# Side-chain swaps in a minibinder against Arabidopsis F7N22.11

The target is the Arabidopsis protein F7N22.11, or possibly one domain of it. Its site combines helical surfaces, bearing aromatic and charged side chains, with several loops.

Target sequence: MVPHIDGQFLRDVEAVLTAPDRGLGTWVDKTTVTWFKFNHQLAVAIGDILQRNFHHAWPTYRMIPVVFKARWFFLLTVSIEFLYKALPRMHTWDSRHTVTVWTQFNLVARTLYRDNMRVLKRGWARGLDKPRWMTTTVWNDLVDMFTEFDPDDVGFMS

Starting binder, 64 residues: MTREELEADLEAAQAEFKKRTKDVNDHRANSGGLPPDERVRIAFRLIDKYSEAHDAVLRAENAL

Backbone model:
């Protein structure tokens, strides 16, 4: 499910997209191959945001508070001067389509989050160590959640 | 640095992360009376501080 977004948040994103001093960005356009469905680099960028910002062990994407999803979406648009460490490049789109872009961001992010959780659970079940990009507290919380799942997932994967 | 110093740094980073987590959660619970633009601006600043604090914990853990 795609979360509803506060109208003021959309205006903040649109203000970034239309700022007079905004530098070149990587276009995301629903009529071209830059659109989410066709855009591997955009999917990688979203995945990087999710991994770099994996600060709490939410069981599912739905459980993530919308304010975090909104911040992560905003990170796609960030000017180099303000948050260049967050992404290798700044993304831009026609500001009139921001709700559509938000919808696609959340659909891709949900899929990536679900897939990341599956990979983490599988690695844990196989005895792999905590990922280096995750704190011990978050990992321990995830493992607690994993122990609530059917052990048969471990058996058929080996 | 000694192991004791590294462990103290980790404990301080963890304490800061807990504080920043609380700040984000308190704002989420208590910001309904704010104008929407101010609510979002404050939330984003608090989330940035929370993210910085998390990264400090991660760096301190990896130093051990």

The binder's second helix makes most of the contacts, reaching from target Asp6 past Phe68 and His55 to Thr136. Each round swaps binder residues in the baseline, the best design so far. All structures, and all gains, losses and neutral effects, are computed rather than measured.

## Round 1: R39N+S51L

In helix 2, binder Arg39 forms a salt bridge with target Asp6, while Ser51 grazes target Asn53 and His55. In our computational screen, the pair is predicted to weaken binding greatly. No reliable complex emerges. Lost charge pairing or crowding by leucine could be responsible.

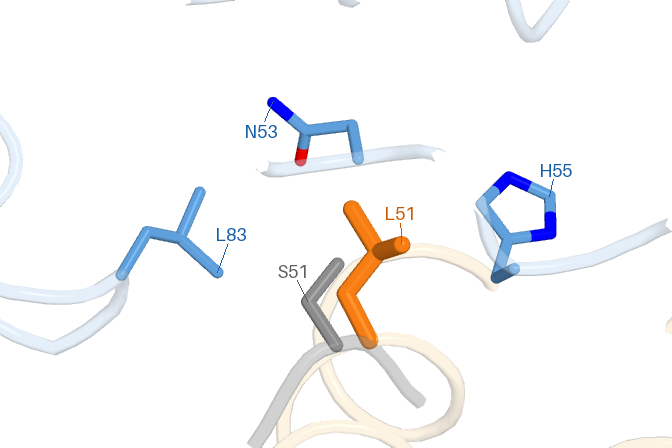
S51L near target Asn53, His55 and Leu83, with the old side chain gray, the new one orange and target residues blue. Each close-up shows one of several predicted models, with close polar atoms joined by dashes; the description keeps to bonds found in a majority of the models.

## Round 2: S51L+E61R

The Ser51 swap now accompanies one at binder Glu61, which rests against target Thr135 and Thr136 and hydrogen-bonds to the latter's backbone and side chain. The model expects binding to fall sharply. It cannot place the binder with confidence, plausibly because arginine cannot accept hydrogen bonds as glutamate does.

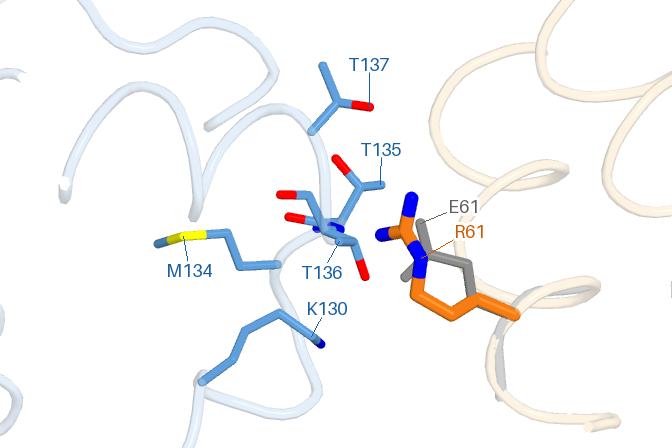
E61R overlaid on the baseline pose, near target Thr135 and Thr136.

## Round 3: P36R+R39K

Binder Pro36 brushes target Asp6 and Gln8, beside the Arg39 salt bridge. Our model suggests that these swaps hardly affect recognition, and the baseline stays. Neither new residue keeps a steady contact, so the bridge appears dispensable, which casts suspicion on S51L in round 1.

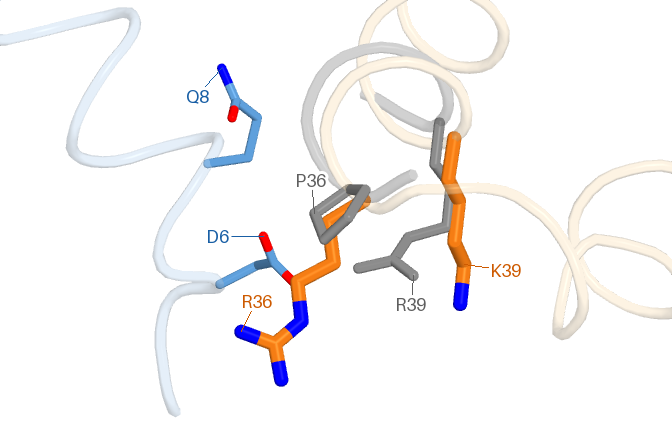
P36R+R39K near target Asp6 and Gln8.

## Round 4: A43P+F44L

Binder Ala43 lightly meets target Val67, and Phe44 nestles among target Phe9, Ala70, Arg71 and Phe74. The screen predicts much weaker binding. The variant has no dependable pose. Proline probably disrupts helix 2, and leucine may fill the aromatic patch less well.

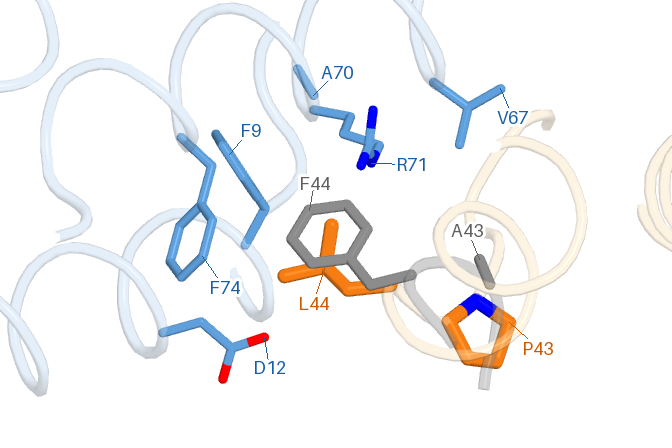
A43P+F44L near target Phe9, Val67, Ala70, Arg71 and Phe74.

## Round 5: Y50S+L58H

Binder Tyr50 lies against target His55 and Phe68 and hydrogen-bonds to the His55 backbone. Binder Leu58 covers target Trp133, Met134 and Thr135. For this pair, the model expects binding to drop steeply. Placement becomes uncertain, perhaps because both swaps remove nonpolar surface.

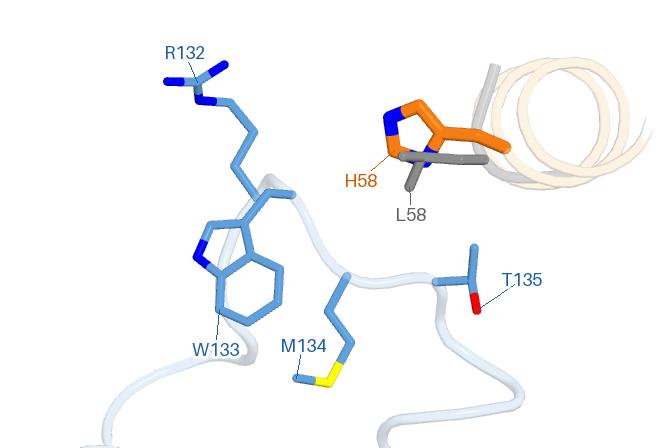
L58H beside the target loop from Arg132 to Thr135.

## Round 6: D9N+R28Q

In the binder's first helix, Asp9 has no steady target contact, and Arg28 leans on target Pro65. Our model suggests that the pair enhances recognition, and it becomes the baseline.

Gln28 now meets target Val67, Asn9 stays out of contact, and binder Tyr50 loses its hydrogen bond. These contacts do not clearly explain the gain, and neither swap can be credited alone.

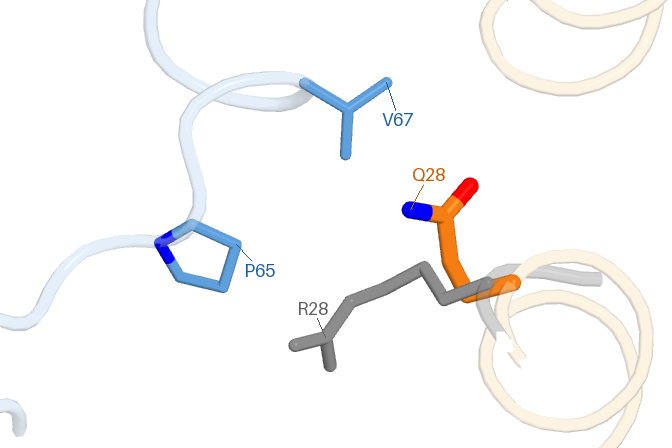
R28Q near target Pro65 and Val67.

## Round 7: L58N+N62D

Binder Leu58 sits on the target's Trp133 loop, where in this baseline Asn62 touches target Arg132 and hydrogen-bonds to its backbone. In the screen, these swaps are predicted to weaken binding severely. No convincing pose remains. Asparagine is likely too polar to replace leucine, even with a new acid near the target's arginine.

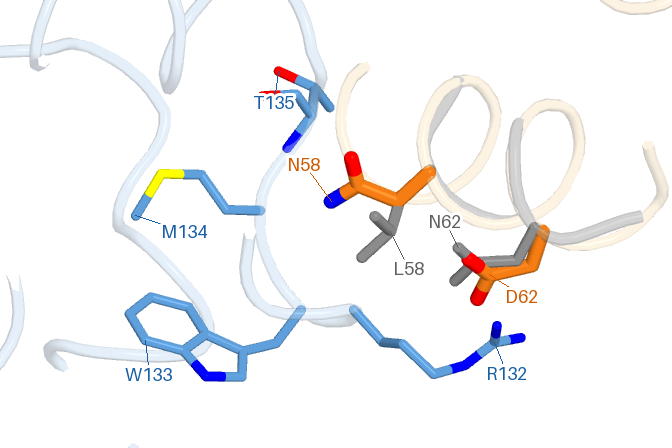
L58N+N62D overlaid on the baseline pose, beside target Arg132 to Thr135.

## Round 8: F17L+P36L

Binder Phe17, in helix 1, skims target His55, while Pro36 now has no lasting contact. The model expects a large fall in binding. Leu36 reaches target Asp12, but binder Gln28 leaves target Val67, binder Val57 leaves target Thr135, and binder His54 loses its hydrogen bond to target His55. Such scattered losses suggest that the whole binder shifts.

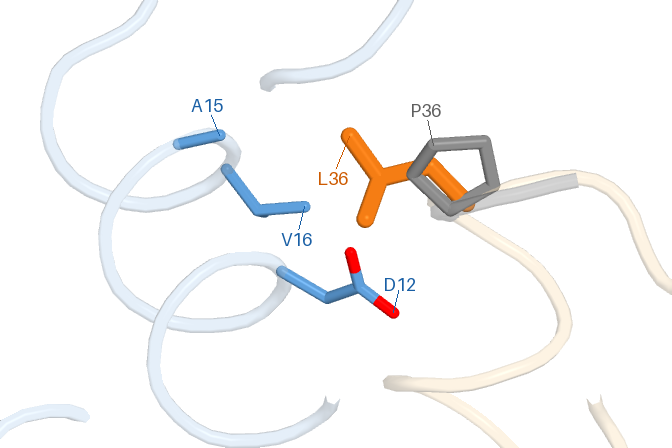
P36L near target Asp12, Ala15 and Val16, with the old binder overlaid on the new pose.

## Round 9: D37E+E61I

Binder Asp37 has no steady partner in this baseline, whereas Glu61 hydrogen-bonds to target Thr136. Our model suggests that the swaps greatly hinder recognition. The complex is poorly defined. Isoleucine's inability to form those bonds seems a likelier cause than lengthening an acid.

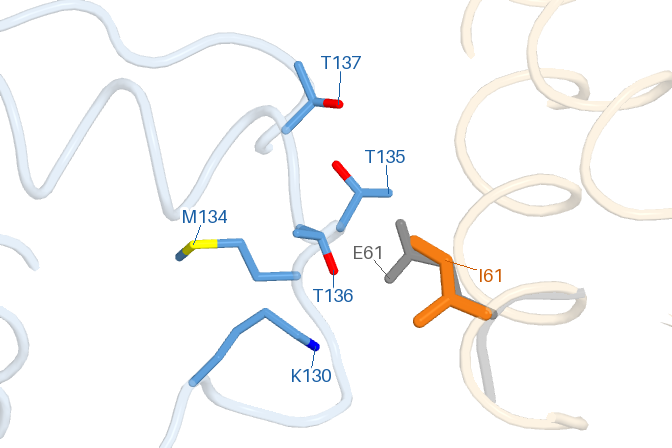
E61I overlaid on the baseline pose, near target Lys130, Thr135 and Thr136.

## Round 10: F44L+E61L

Here binder Phe44 contacts target Ala70 and Arg71, and Glu61 holds target Thr136. The screen predicts far weaker binding. No trustworthy pose results. Leucine suits helices, so the likely problem is the missing ring, the missing carboxylate, or both.

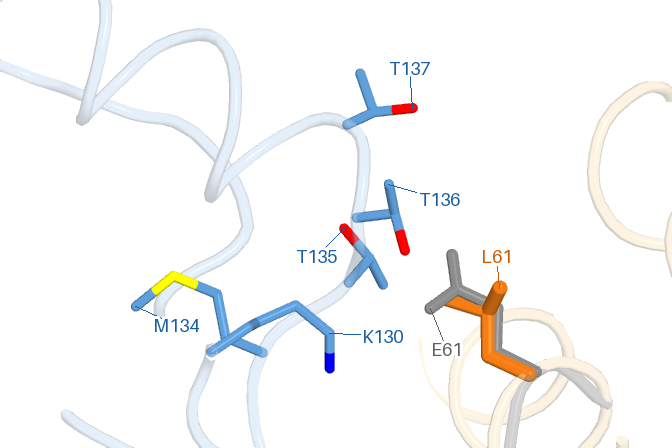
E61L overlaid on the baseline pose, near target Thr135 to Thr137.

## Round 11: V40T+E61R

Binder Val40 makes no regular contact, unlike Glu61 at target Thr135 and Thr136. For these swaps, the model expects binding to fall heavily. The binder finds no settled position. The shared swap with round 2 points to E61R, whose positive charge may also sit badly near target Lys130.

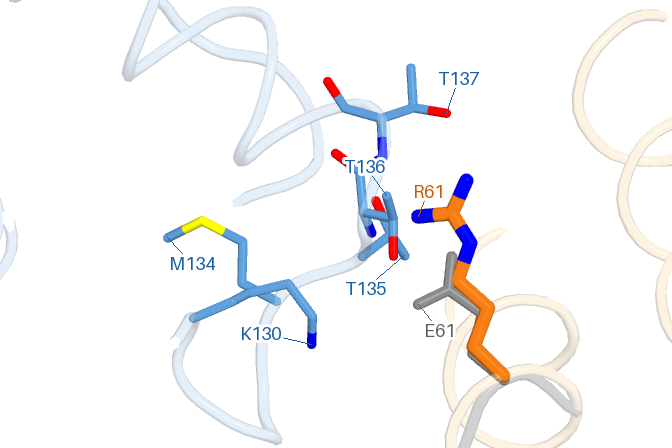
E61R overlaid on the baseline pose, near target Lys130 and Thr136.

## Round 12: V57I+E61P

Binder Val57 and Glu61, one helical turn apart, both touch target Thr135. Our model suggests that this pair strongly impairs recognition. It offers no reliable pose. Proline removes the carboxylate and may distort the helix, masking any effect of the milder isoleucine swap.

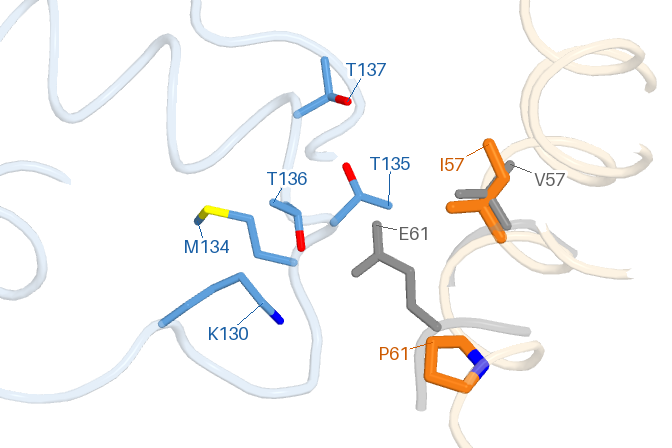
V57I+E61P overlaid on the baseline pose, near target Thr135 and Thr136.

## Round 13: L58K+N62G

Binder Leu58 and Asn62 together cover target Arg132 to Thr135. In our screen, the swaps are predicted to weaken binding greatly. The arrangement is unresolved. Lysine probably brings charge where nonpolar packing is preferred, and glycine may fray the helix end.

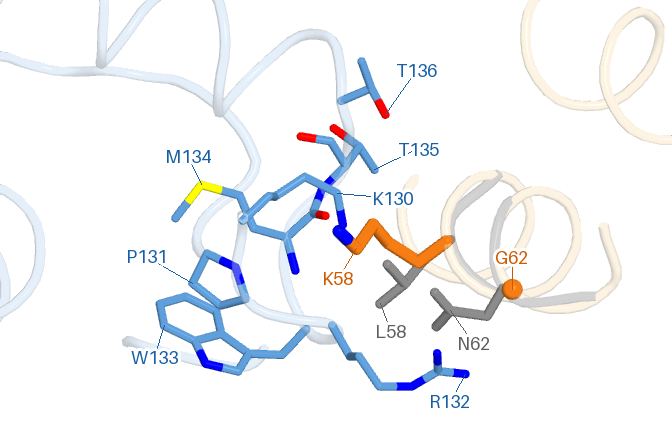
L58K+N62G overlaid on the baseline pose, beside target Lys130 to Thr136.

## Round 14: I47H+E61R

Binder Ile47 fits against target Val67, Phe68 and Arg71, while Glu61 bonds to target Thr136. The model expects binding to decline sharply. No credible pose survives. Histidine may suit this largely nonpolar patch poorly, but E61R could account for the loss alone.

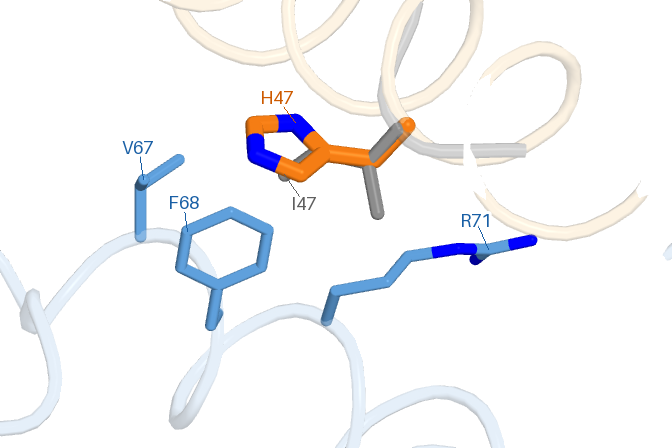
I47H overlaid on the baseline pose, near target Val67, Phe68 and Arg71.

## Round 15: F17Y+K22D

Binder Phe17 just reaches target His55, and Lys22 has no stable contact. Our model suggests that recognition is essentially unaffected, so neither swap is kept. The Tyr17 hydroxyl bonds to the target's His55 backbone, binder Asn25 meets target Met1, and binder Arg39 and Ala43 meet target Phe9. Extra contacts need not improve predicted binding.

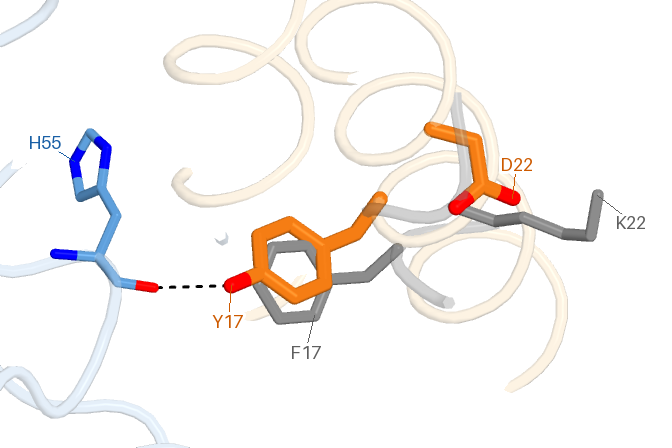
F17Y+K22D, shown with target His55.

## Round 16: V24I+Y50E

Binder Val24, in helix 1, only grazes target Phe68, while Tyr50 rests on target His55 and Phe68. The screen predicts stronger binding, and both swaps join the baseline.

The larger Ile24 packs against target Phe68, and Glu50 hydrogen-bonds to target His56. Binder Phe17 settles on both target histidines, and binder Thr21 on His56. In exchange, binder His54 loses its hydrogen bond to target His55, and binder Leu58 leaves target Met134. Better nonpolar filling and a new polar partner may both help. Serine, tried at position 50 in round 5, may be too short for that bond, though L58H clouds the comparison.

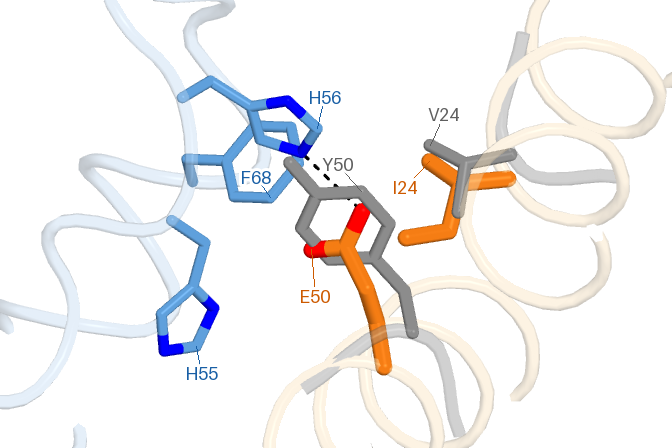
V24I+Y50E near target His55, His56 and Phe68.

## Round 17: Q28R+N62H

Binder Gln28 touches target Val67, and Asn62 now lacks a steady contact. The model expects binding to hold, and the baseline is retained. Arg28 spans target Pro65 and Val67, while His62 hydrogen-bonds to the backbone of target Arg132. Both positions seem to allow some variation.

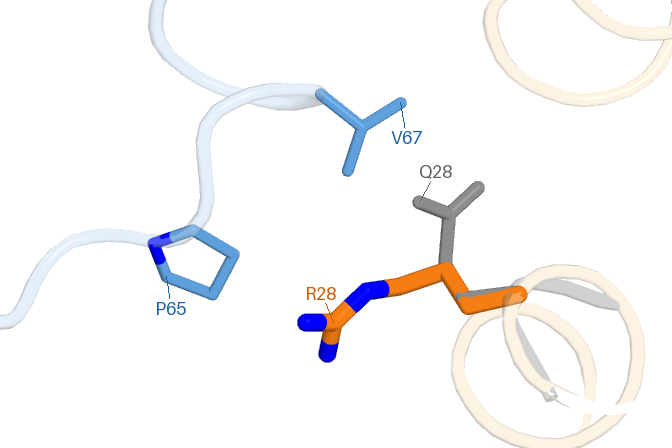
Q28R near target Pro65 and Val67, with the old binder overlaid on the new pose.

## Round 18: S51L+E61L

Binder Ser51 lies at the edge of target Asn53 and His55, and Glu61 still bonds to target Thr136. Our model suggests that the pair severely hinders recognition. The pose is again uncertain. Leucine may crowd the first position and cannot supply side-chain hydrogen bonds at the second.

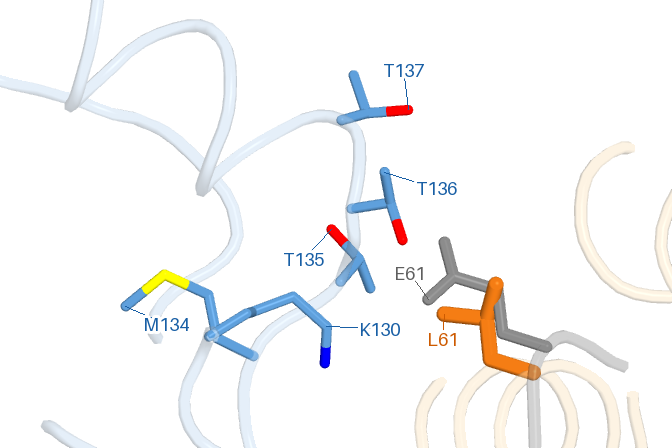
E61L near target Lys130, Thr135 and Thr136.

## The resulting design: D9N+V24I+R28Q+Y50E

The best design comes from round 16 and includes the swaps of round 6. It is predicted to bind far better than the start, with a confidently modelled interface.

Final sequence: MTREELEANLEAAQAEFKKRTKDINDHQANSGGLPPDERVRIAFRLIDKESEAHDAVLRAENAL

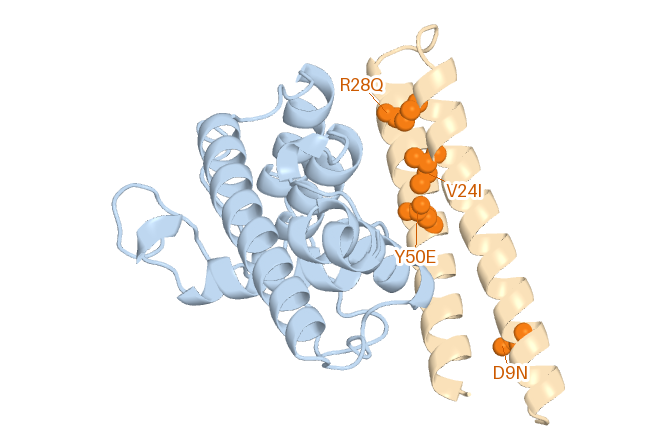
The final complex, with the target pale blue, the binder pale orange and side chains that differ from the start as orange spheres.

## What this target wants from a binder

The predictions favor a helix with nonpolar packing and well-placed acids. Binder Phe44 supplies a ring for target Phe9 and Phe74, Ile24 and Ile47 supply branched side chains for target Phe68, and Asp48 forms a salt bridge with target Arg71. Binder Glu50 offers a hydrogen-bonding group to target His56, with binder Phe17 alongside.

Farther along, the predictions favor nonpolar Leu58 against target Trp133 and Thr135, and the carboxylate of Glu61 at target Thr136. Every variant replacing binder Phe44, Leu58 or Glu61 is predicted to bind far worse, although each carries a second swap.

The predictions argue against proline within helix 2 and, more tentatively, bulk at binder position 51. They leave more freedom at positions 28, 39 and 62, where a contact can come or go with little computed effect.